# Nanobody substitutions against a Eubacteriales acyl carrier protein

The target is an acyl carrier protein from Eubacteriales: MNDKLLEILDGTIGKQLTVNIAKIGEKDNLFDYGLDSIGFINVVIELEKQYDIFIDEDDLDLDTFNNIEHIRKYVQQKVDEKEL

The starting nanobody, numbered sequentially rather than by an antibody scheme: QVQLVESGGGLVQAGGSLRLSCAASGLTISTHYLGWFRQAPGKEREFVAAINIFGGTKYADSVKGRFTISRDNSKNTQYLQMNSLKPEDTAVYYCAAILFLSSTNPSKWQYWGQGTQVTVSS

Predicted starting complex, target first:
Amino acid sequence: MNDKLLEILDGTIGKQLTVNIAKIGEKDNLFDYGLDSIGFINVVIELEKQYDIFIDEDDLDLDTFNNIEHIRKYVQQKVDEKEL
Amino acid sequence: QVQLVESGGGLVQAGGSLRLSCAASGLTISTHYLGWFRQAPGKEREFVAAINIFGGTKYADSVKGRFTISRDNSKNTQYLQMNSLKPEDTAVYYCAAILFLSSTNPSKWQYWGQGTQVTVSS
């Protein structure tokens, strides 16, 4: 796996998911595949750690911040904001 | 019984500086998000700054570039360095801690100090 985000997700929540992360579509809701509230919090913390960013709960809407595509876009936005 | 205790508040001239401290007991801050809020008379408590467990920070636009939040996990203490103070910074300053993600909404925070008064004269 040469995708930094997928490595983080697999390492953080891979064991709680009902299928291998590689079989989950980027627009698929991770909560439909076994992600729970604790796992979600751990993902956010690990993203802050690995990307050296600050993630604010005010930015997290579980109706949209629930799939790989949205997480990827959000992380890229926060990384880009650091450079300013 | 968790206790957060602020210190370092007082009276200062505009353009001056203050450093607030918040010592914690009954919890270990190394696992907590830490923050500062403030409340001026007749106003709602508003977000000032937060720091995550890795040292990443967020600031309200009104204080950005002038205030710096930091943490010293070995002393179980967080700090707010306030530079270039303005009369509109006059408020009671509260430190806060939460085990989960930070928020600009004060109702989301678990633990609070009693507050310390900062008064900036013109």

All structures and binding outcomes here come from computational prediction, and none has been measured experimentally.

## The CDR2 and CDR3 contacts

The first variant is N52T in CDR2. The binder's N52 rests against target E48 and F54, hydrogen bonding to E48 and the backbone of target I53. The predicted effect is negative, and the model finds no reliable binding pose. Threonine is shorter and branched, so it probably cannot reach the same partners as the asparagine amide.

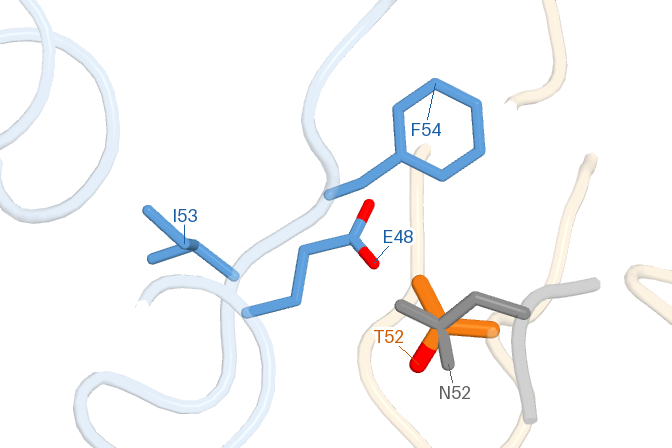
N52T beside target E48, I53 and F54, with the old side chain gray, the new one orange and target residues blue. Throughout, dashed lines are the polar contacts of just the one model drawn; the text follows the consensus of the predictions, so the two can differ.

Next comes T104S in CDR3, where the threonine hydrogen bonds to target D58 through its backbone and side chain. The predicted effect is neutral, so T104 stays. Serine makes the same bonds, suggesting that the methyl group adds little.

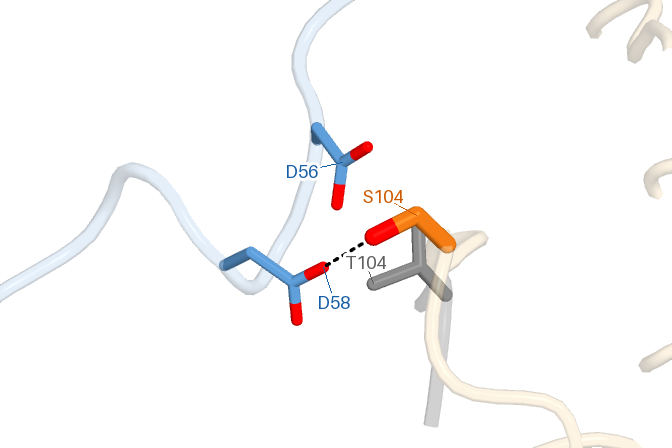
T104S with target D56 and D58.

S102M replaces a CDR3 serine whose backbone hydrogen bonds to the backbone of target E57. This has a negative predicted effect and leaves the pose uncertain. A long side chain may not fit where the two main chains approach so closely.

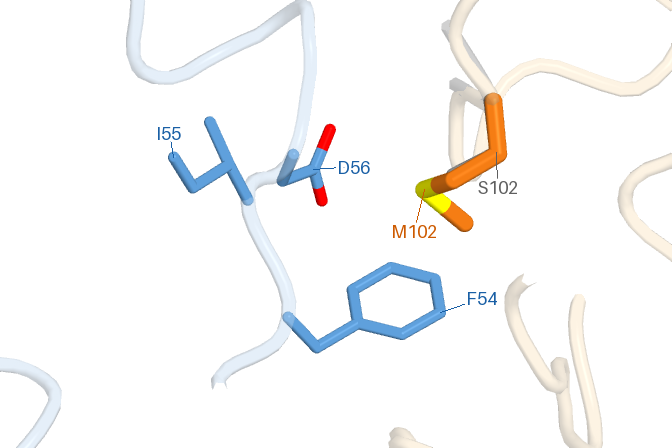
S102M with target F54, I55 and D56.

G56A and K58N arrive together in CDR2. The binder's G56 only grazes target F54, while its K58 lies against that ring and forms a salt bridge with target D56. The predicted effect is positive, and this variant becomes the working design. The new alanine contacts target I53 and F54, and the asparagine stays against target F54 while hydrogen bonding to D56. Extra nonpolar contact from the methyl group is a plausible explanation, but neither substitution is tested alone.

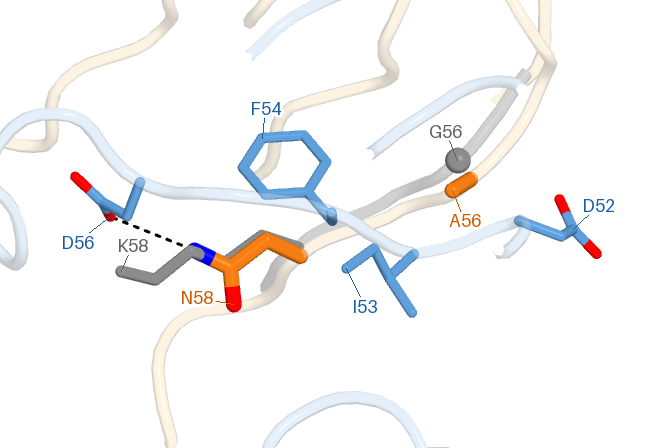
K58N and G56A with target D52, I53, F54 and D56.

## Around target F54 and D58

I51W, N58Y and S102K change binder residues that all meet target F54, I51 only marginally. N58 also bonds to target D56, and S102 to the E57 backbone. Together they have a strongly negative predicted effect, with no dependable pose. Each side chain grows, so crowding is likely, though the blame cannot be divided among them.

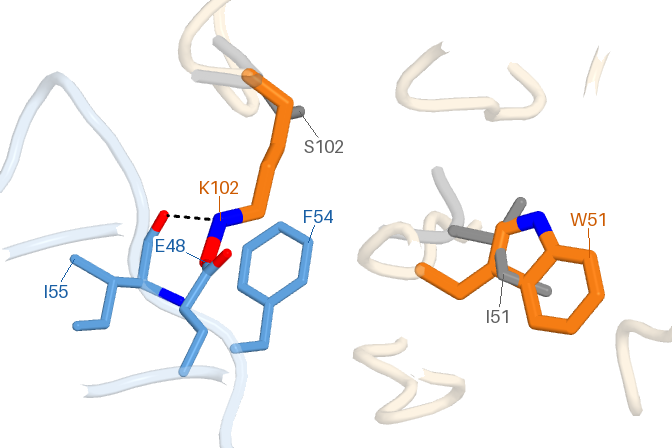
S102K and I51W with target E48, F54 and I55.

N105L swaps a CDR3 asparagine that just brushes target D58. Here the predicted effect is negligible, and the substitution is not kept. Leucine makes equally little contact, as might be expected at the rim of this pose.

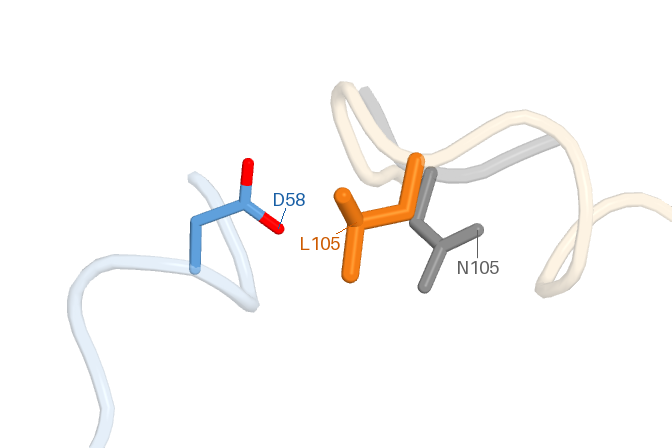
N105L with target D58.

## CDR2 along the target helix and loop

F54E changes the binder's own F54, a CDR2 ring lying across I45, E48 and K49 on a target helix. The predicted effect is strongly negative, and no convincing complex emerges. The ring probably covers I45 and the nonpolar stems of the charged residues. Glutamate gives up that cover and brings a negative charge close to E48, which the nearby K49 apparently cannot offset.

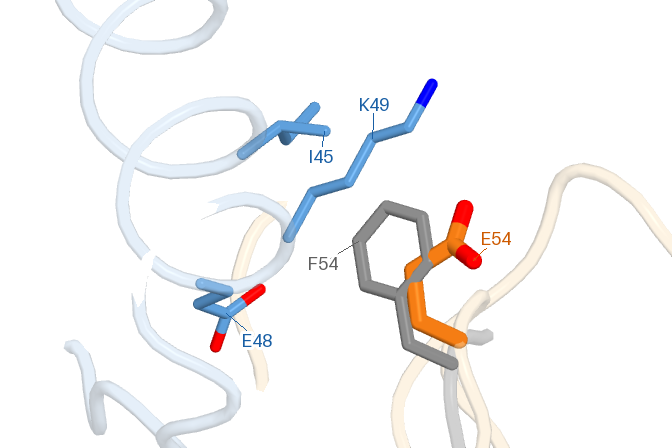
Binder F54E with target I45, E48 and K49.

The next variant combines A56E, N58G and S102R. The binder's A56 touches target I53 and F54, while its N58 and S102 touch that same ring and bond to target D56 and E57, respectively. The model loses a clear pose, and the predicted effect is again strongly negative. Possible causes include another acid facing an acidic surface, the loss of the N58 side chain, and excess bulk at 102.

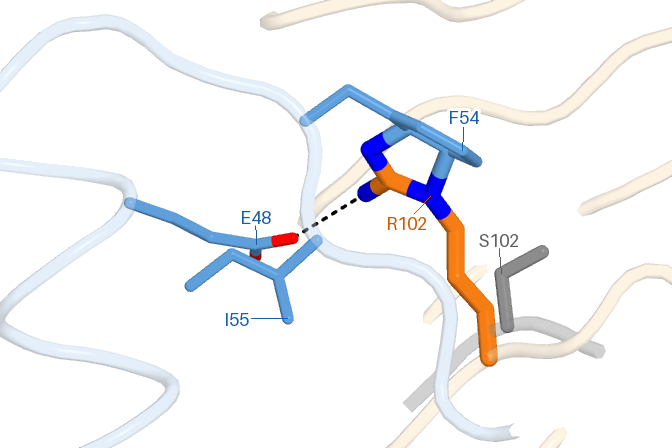
S102R with target E48, F54 and I55.

I53V shortens a CDR2 side chain that makes only glancing contact with target I45. With a neutral predicted effect, the binder keeps its isoleucine. Valine has no persistent contact with the target, so that light touch seems dispensable.

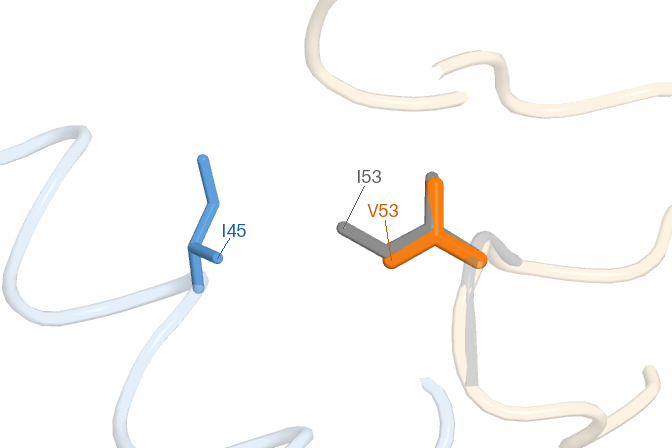
Binder I53V with target I45.

## Facing the target's acidic residues

N58W comes paired with N105D. The binder's N58 sits against target F54 and bonds to D56, whereas N105 scarcely reaches target D58. The pair's predicted effect is strongly negative, leaving no trustworthy pose. Tryptophan may be too bulky at 58, and aspartate at 105 may repel target D58. Either could account for the result.

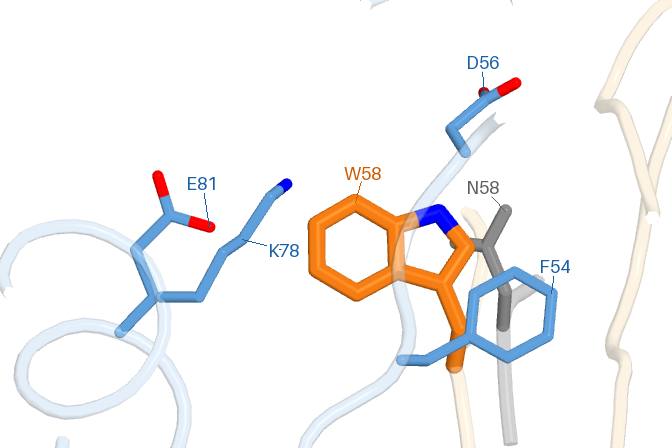
N58W with target F54, D56, K78 and E81.

N52D, T57S and T104D are tried together. The binder's N52 bonds to target E48 and the I53 backbone, its T57 skims target F54, and its T104 bonds to target D58. Their predicted effect is strongly negative too, and the binding mode is unresolved. Both aspartates replace hydrogen bond donors that face carboxylates, so repulsion is a reasonable guess, although no substitution is isolated.

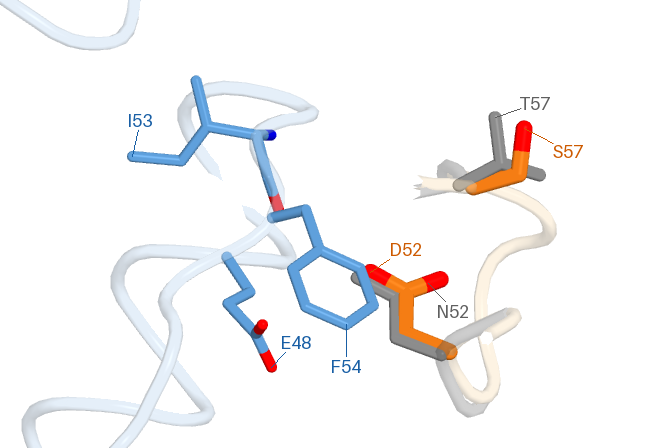
N52D and T57S, laid onto the earlier design's pose, with target E48, I53 and F54.

Y33F removes the hydroxyl from a CDR1 tyrosine that both lies against target E48 and hydrogen bonds to it. The predicted effect is negative. Phenylalanine keeps the packing but loses the bond, probably leaving the carboxylate shielded by a ring that offers it no polar partner.

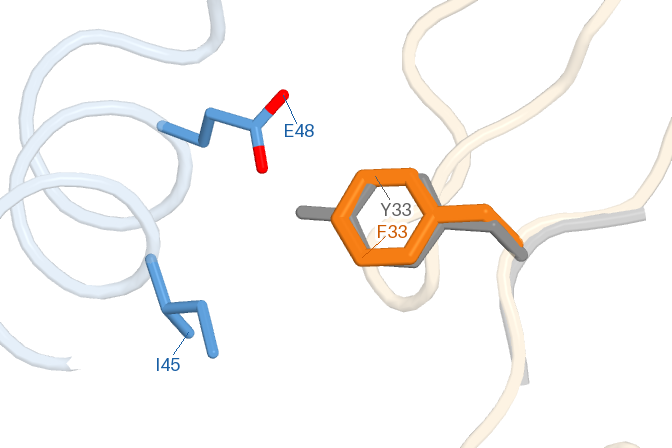
Y33F with target I45 and E48.

Next are N58K, T104S and W109Y. The binder's N58 contacts target F54 and D56, T104 bonds to target D58, and W109 in CDR3 has no lasting target contact. This combination has a positive predicted effect, and all three enter the working design. The restored K58 regains its salt bridge with target D56, and S104 bonds to that aspartate instead of D58. Y109 still makes no steady contact.

Elsewhere on the binder, L101 now reaches target I41, S102 bonds to E48, and N105 bonds to D58. Meanwhile Y33 stops packing against E48, and S103 releases D58. A resettling of CDR3 may explain the gain, but no single substitution can take the credit. T104S alone was neutral earlier, and position 58 has now changed in both directions within improved variants.

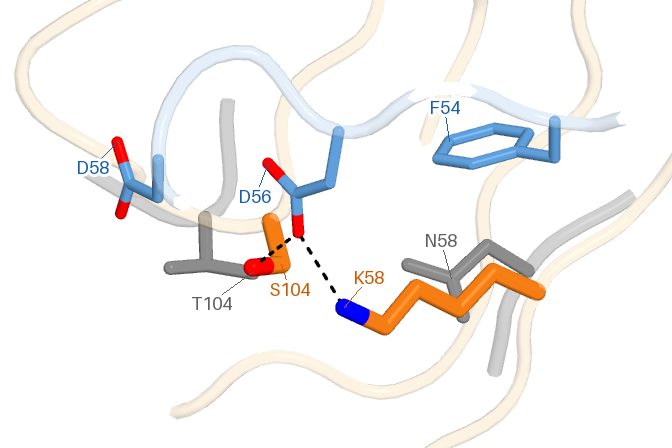
N58K and T104S with target F54, D56 and D58.

## The CDR2 ring and its flanking contacts

F54N and K108Y replace the binder ring spanning target I45, E48 and K49, and a CDR3 lysine resting against target E57. For this pair, the predicted effect is strongly negative. The new N54 contacts only K49, while Y108 still meets E57. The binder's N52 also stops packing against E48, although S102 gains a bond to the target I55 backbone. Lost coverage of the helix would agree with the F54E result, but removing a positive charge beside E57 may contribute.

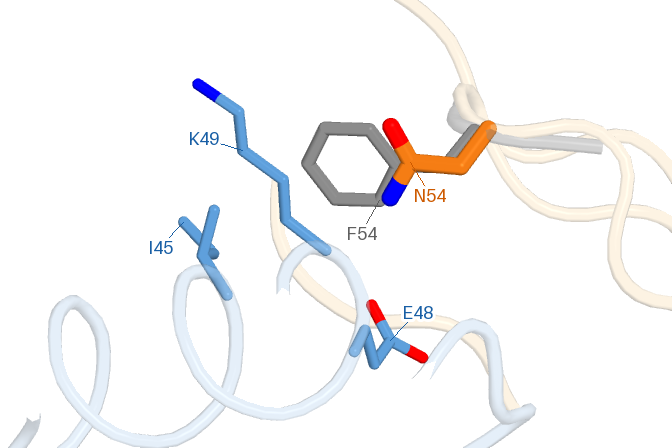
Binder F54N with target I45, E48 and K49.

F54E returns alongside K58I, so the binder gives up both that ring and the lysine that touches target F54 and pairs with D56. A strongly negative predicted effect follows, without a credible pose. F54E was already very damaging alone, so this says little about isoleucine at 58.

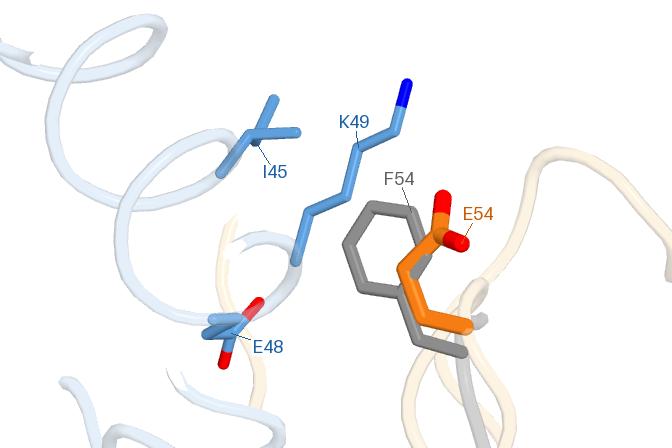
Binder F54E, from the variant with K58I, beside target I45, E48 and K49.

## Next to target E48

S102A takes the hydroxyl from a binder serine that now bonds to target E48, touches target F54 and pairs with the E57 backbone. The predicted effect is essentially nil, and serine stays. Alanine preserves the F54 contact and the backbone bond. Elsewhere, Y33 packs against E48 again and N105 loses its bond to D58. Set beside S102M, this suggests that small size matters more here than the hydroxyl.

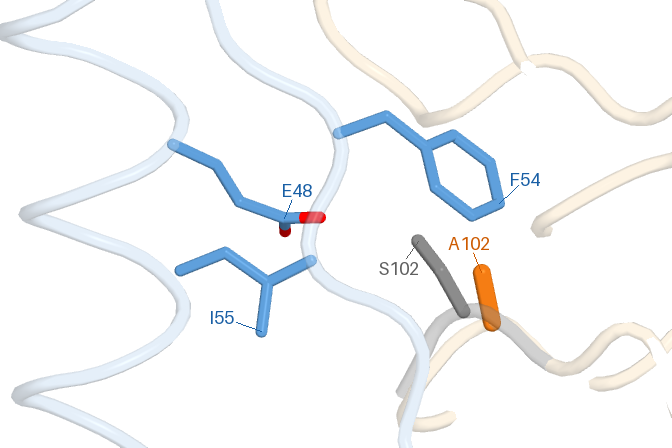
S102A with target E48, F54 and I55.

Y33G removes the whole CDR1 side chain, which in the working design hydrogen bonds to target E48. The predicted effect is positive, and the substitution is kept. Glycine has no steady target contact, and S102 loses its own bond to E48. However, the binder's F100 now packs against target I41 and I45, and S103 bonds to target D56.

Removing the ring may give CDR3 room to settle against the helix. That would fit Y33F, which kept the bulk while losing the hydrogen bond, although it was tested in an earlier working design.

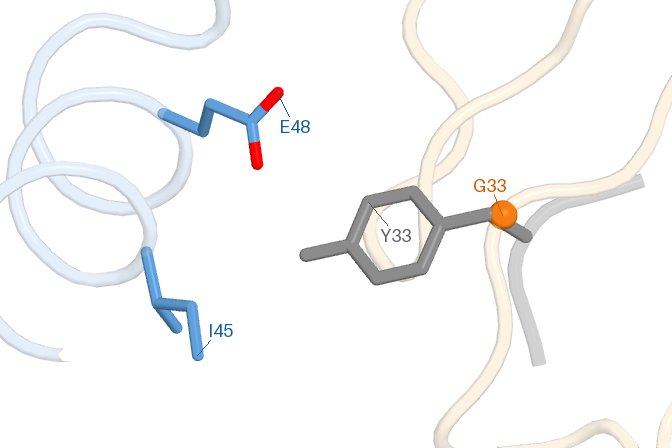
Y33G with target I45 and E48.

## What this target wants from a binder

The Y33G variant is the best design overall, with a confidently modelled interface and much better predicted binding than the start. It carries Y33G, G56A, T104S and W109Y, with position 58 back to lysine.

Its sequence is: QVQLVESGGGLVQAGGSLRLSCAASGLTISTHGLGWFRQAPGKEREFVAAINIFGATKYADSVKGRFTISRDNSKNTQYLQMNSLKPEDTAVYYCAAILFLSSSNPSKYQYWGQGTQVTVSS

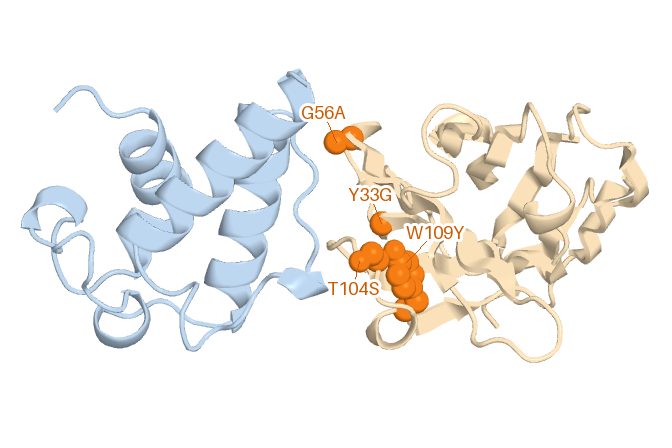
The final complex, with the target pale blue, the binder pale orange and side chains that differ from the start as orange spheres.

The predictions favor nonpolar cover on the target helix, with the binder's F54 ring over I45, E48 and K49, F100 against I41 and I45, and L101 against I41 and V44. Around target F54, they favor a close fit from the binder's A50, N52, A56, K58 and S102. Position 52 suits asparagine, whose amide reaches target E48 and the I53 backbone. Position 102 suits serine or alanine, with its backbone bonded to target E57.

On the acidic stretch, the favored design offers hydrogen bond donors: K58, S103 and S104 for target D56, and N105 for target D58. Asparagine is also accommodated at binder position 58. At 33, glycine is preferred to tyrosine in the final setting, while binder positions 53 and 105 tolerated the single substitutions tried.

The predictions argue against replacing the binder's F54 with a polar residue, lengthening the side chain at 102, or leaving a ring without its hydroxyl at 33. They also discourage new acids facing the target's carboxylates and large aromatics at 58, though most of that evidence comes from combined substitutions.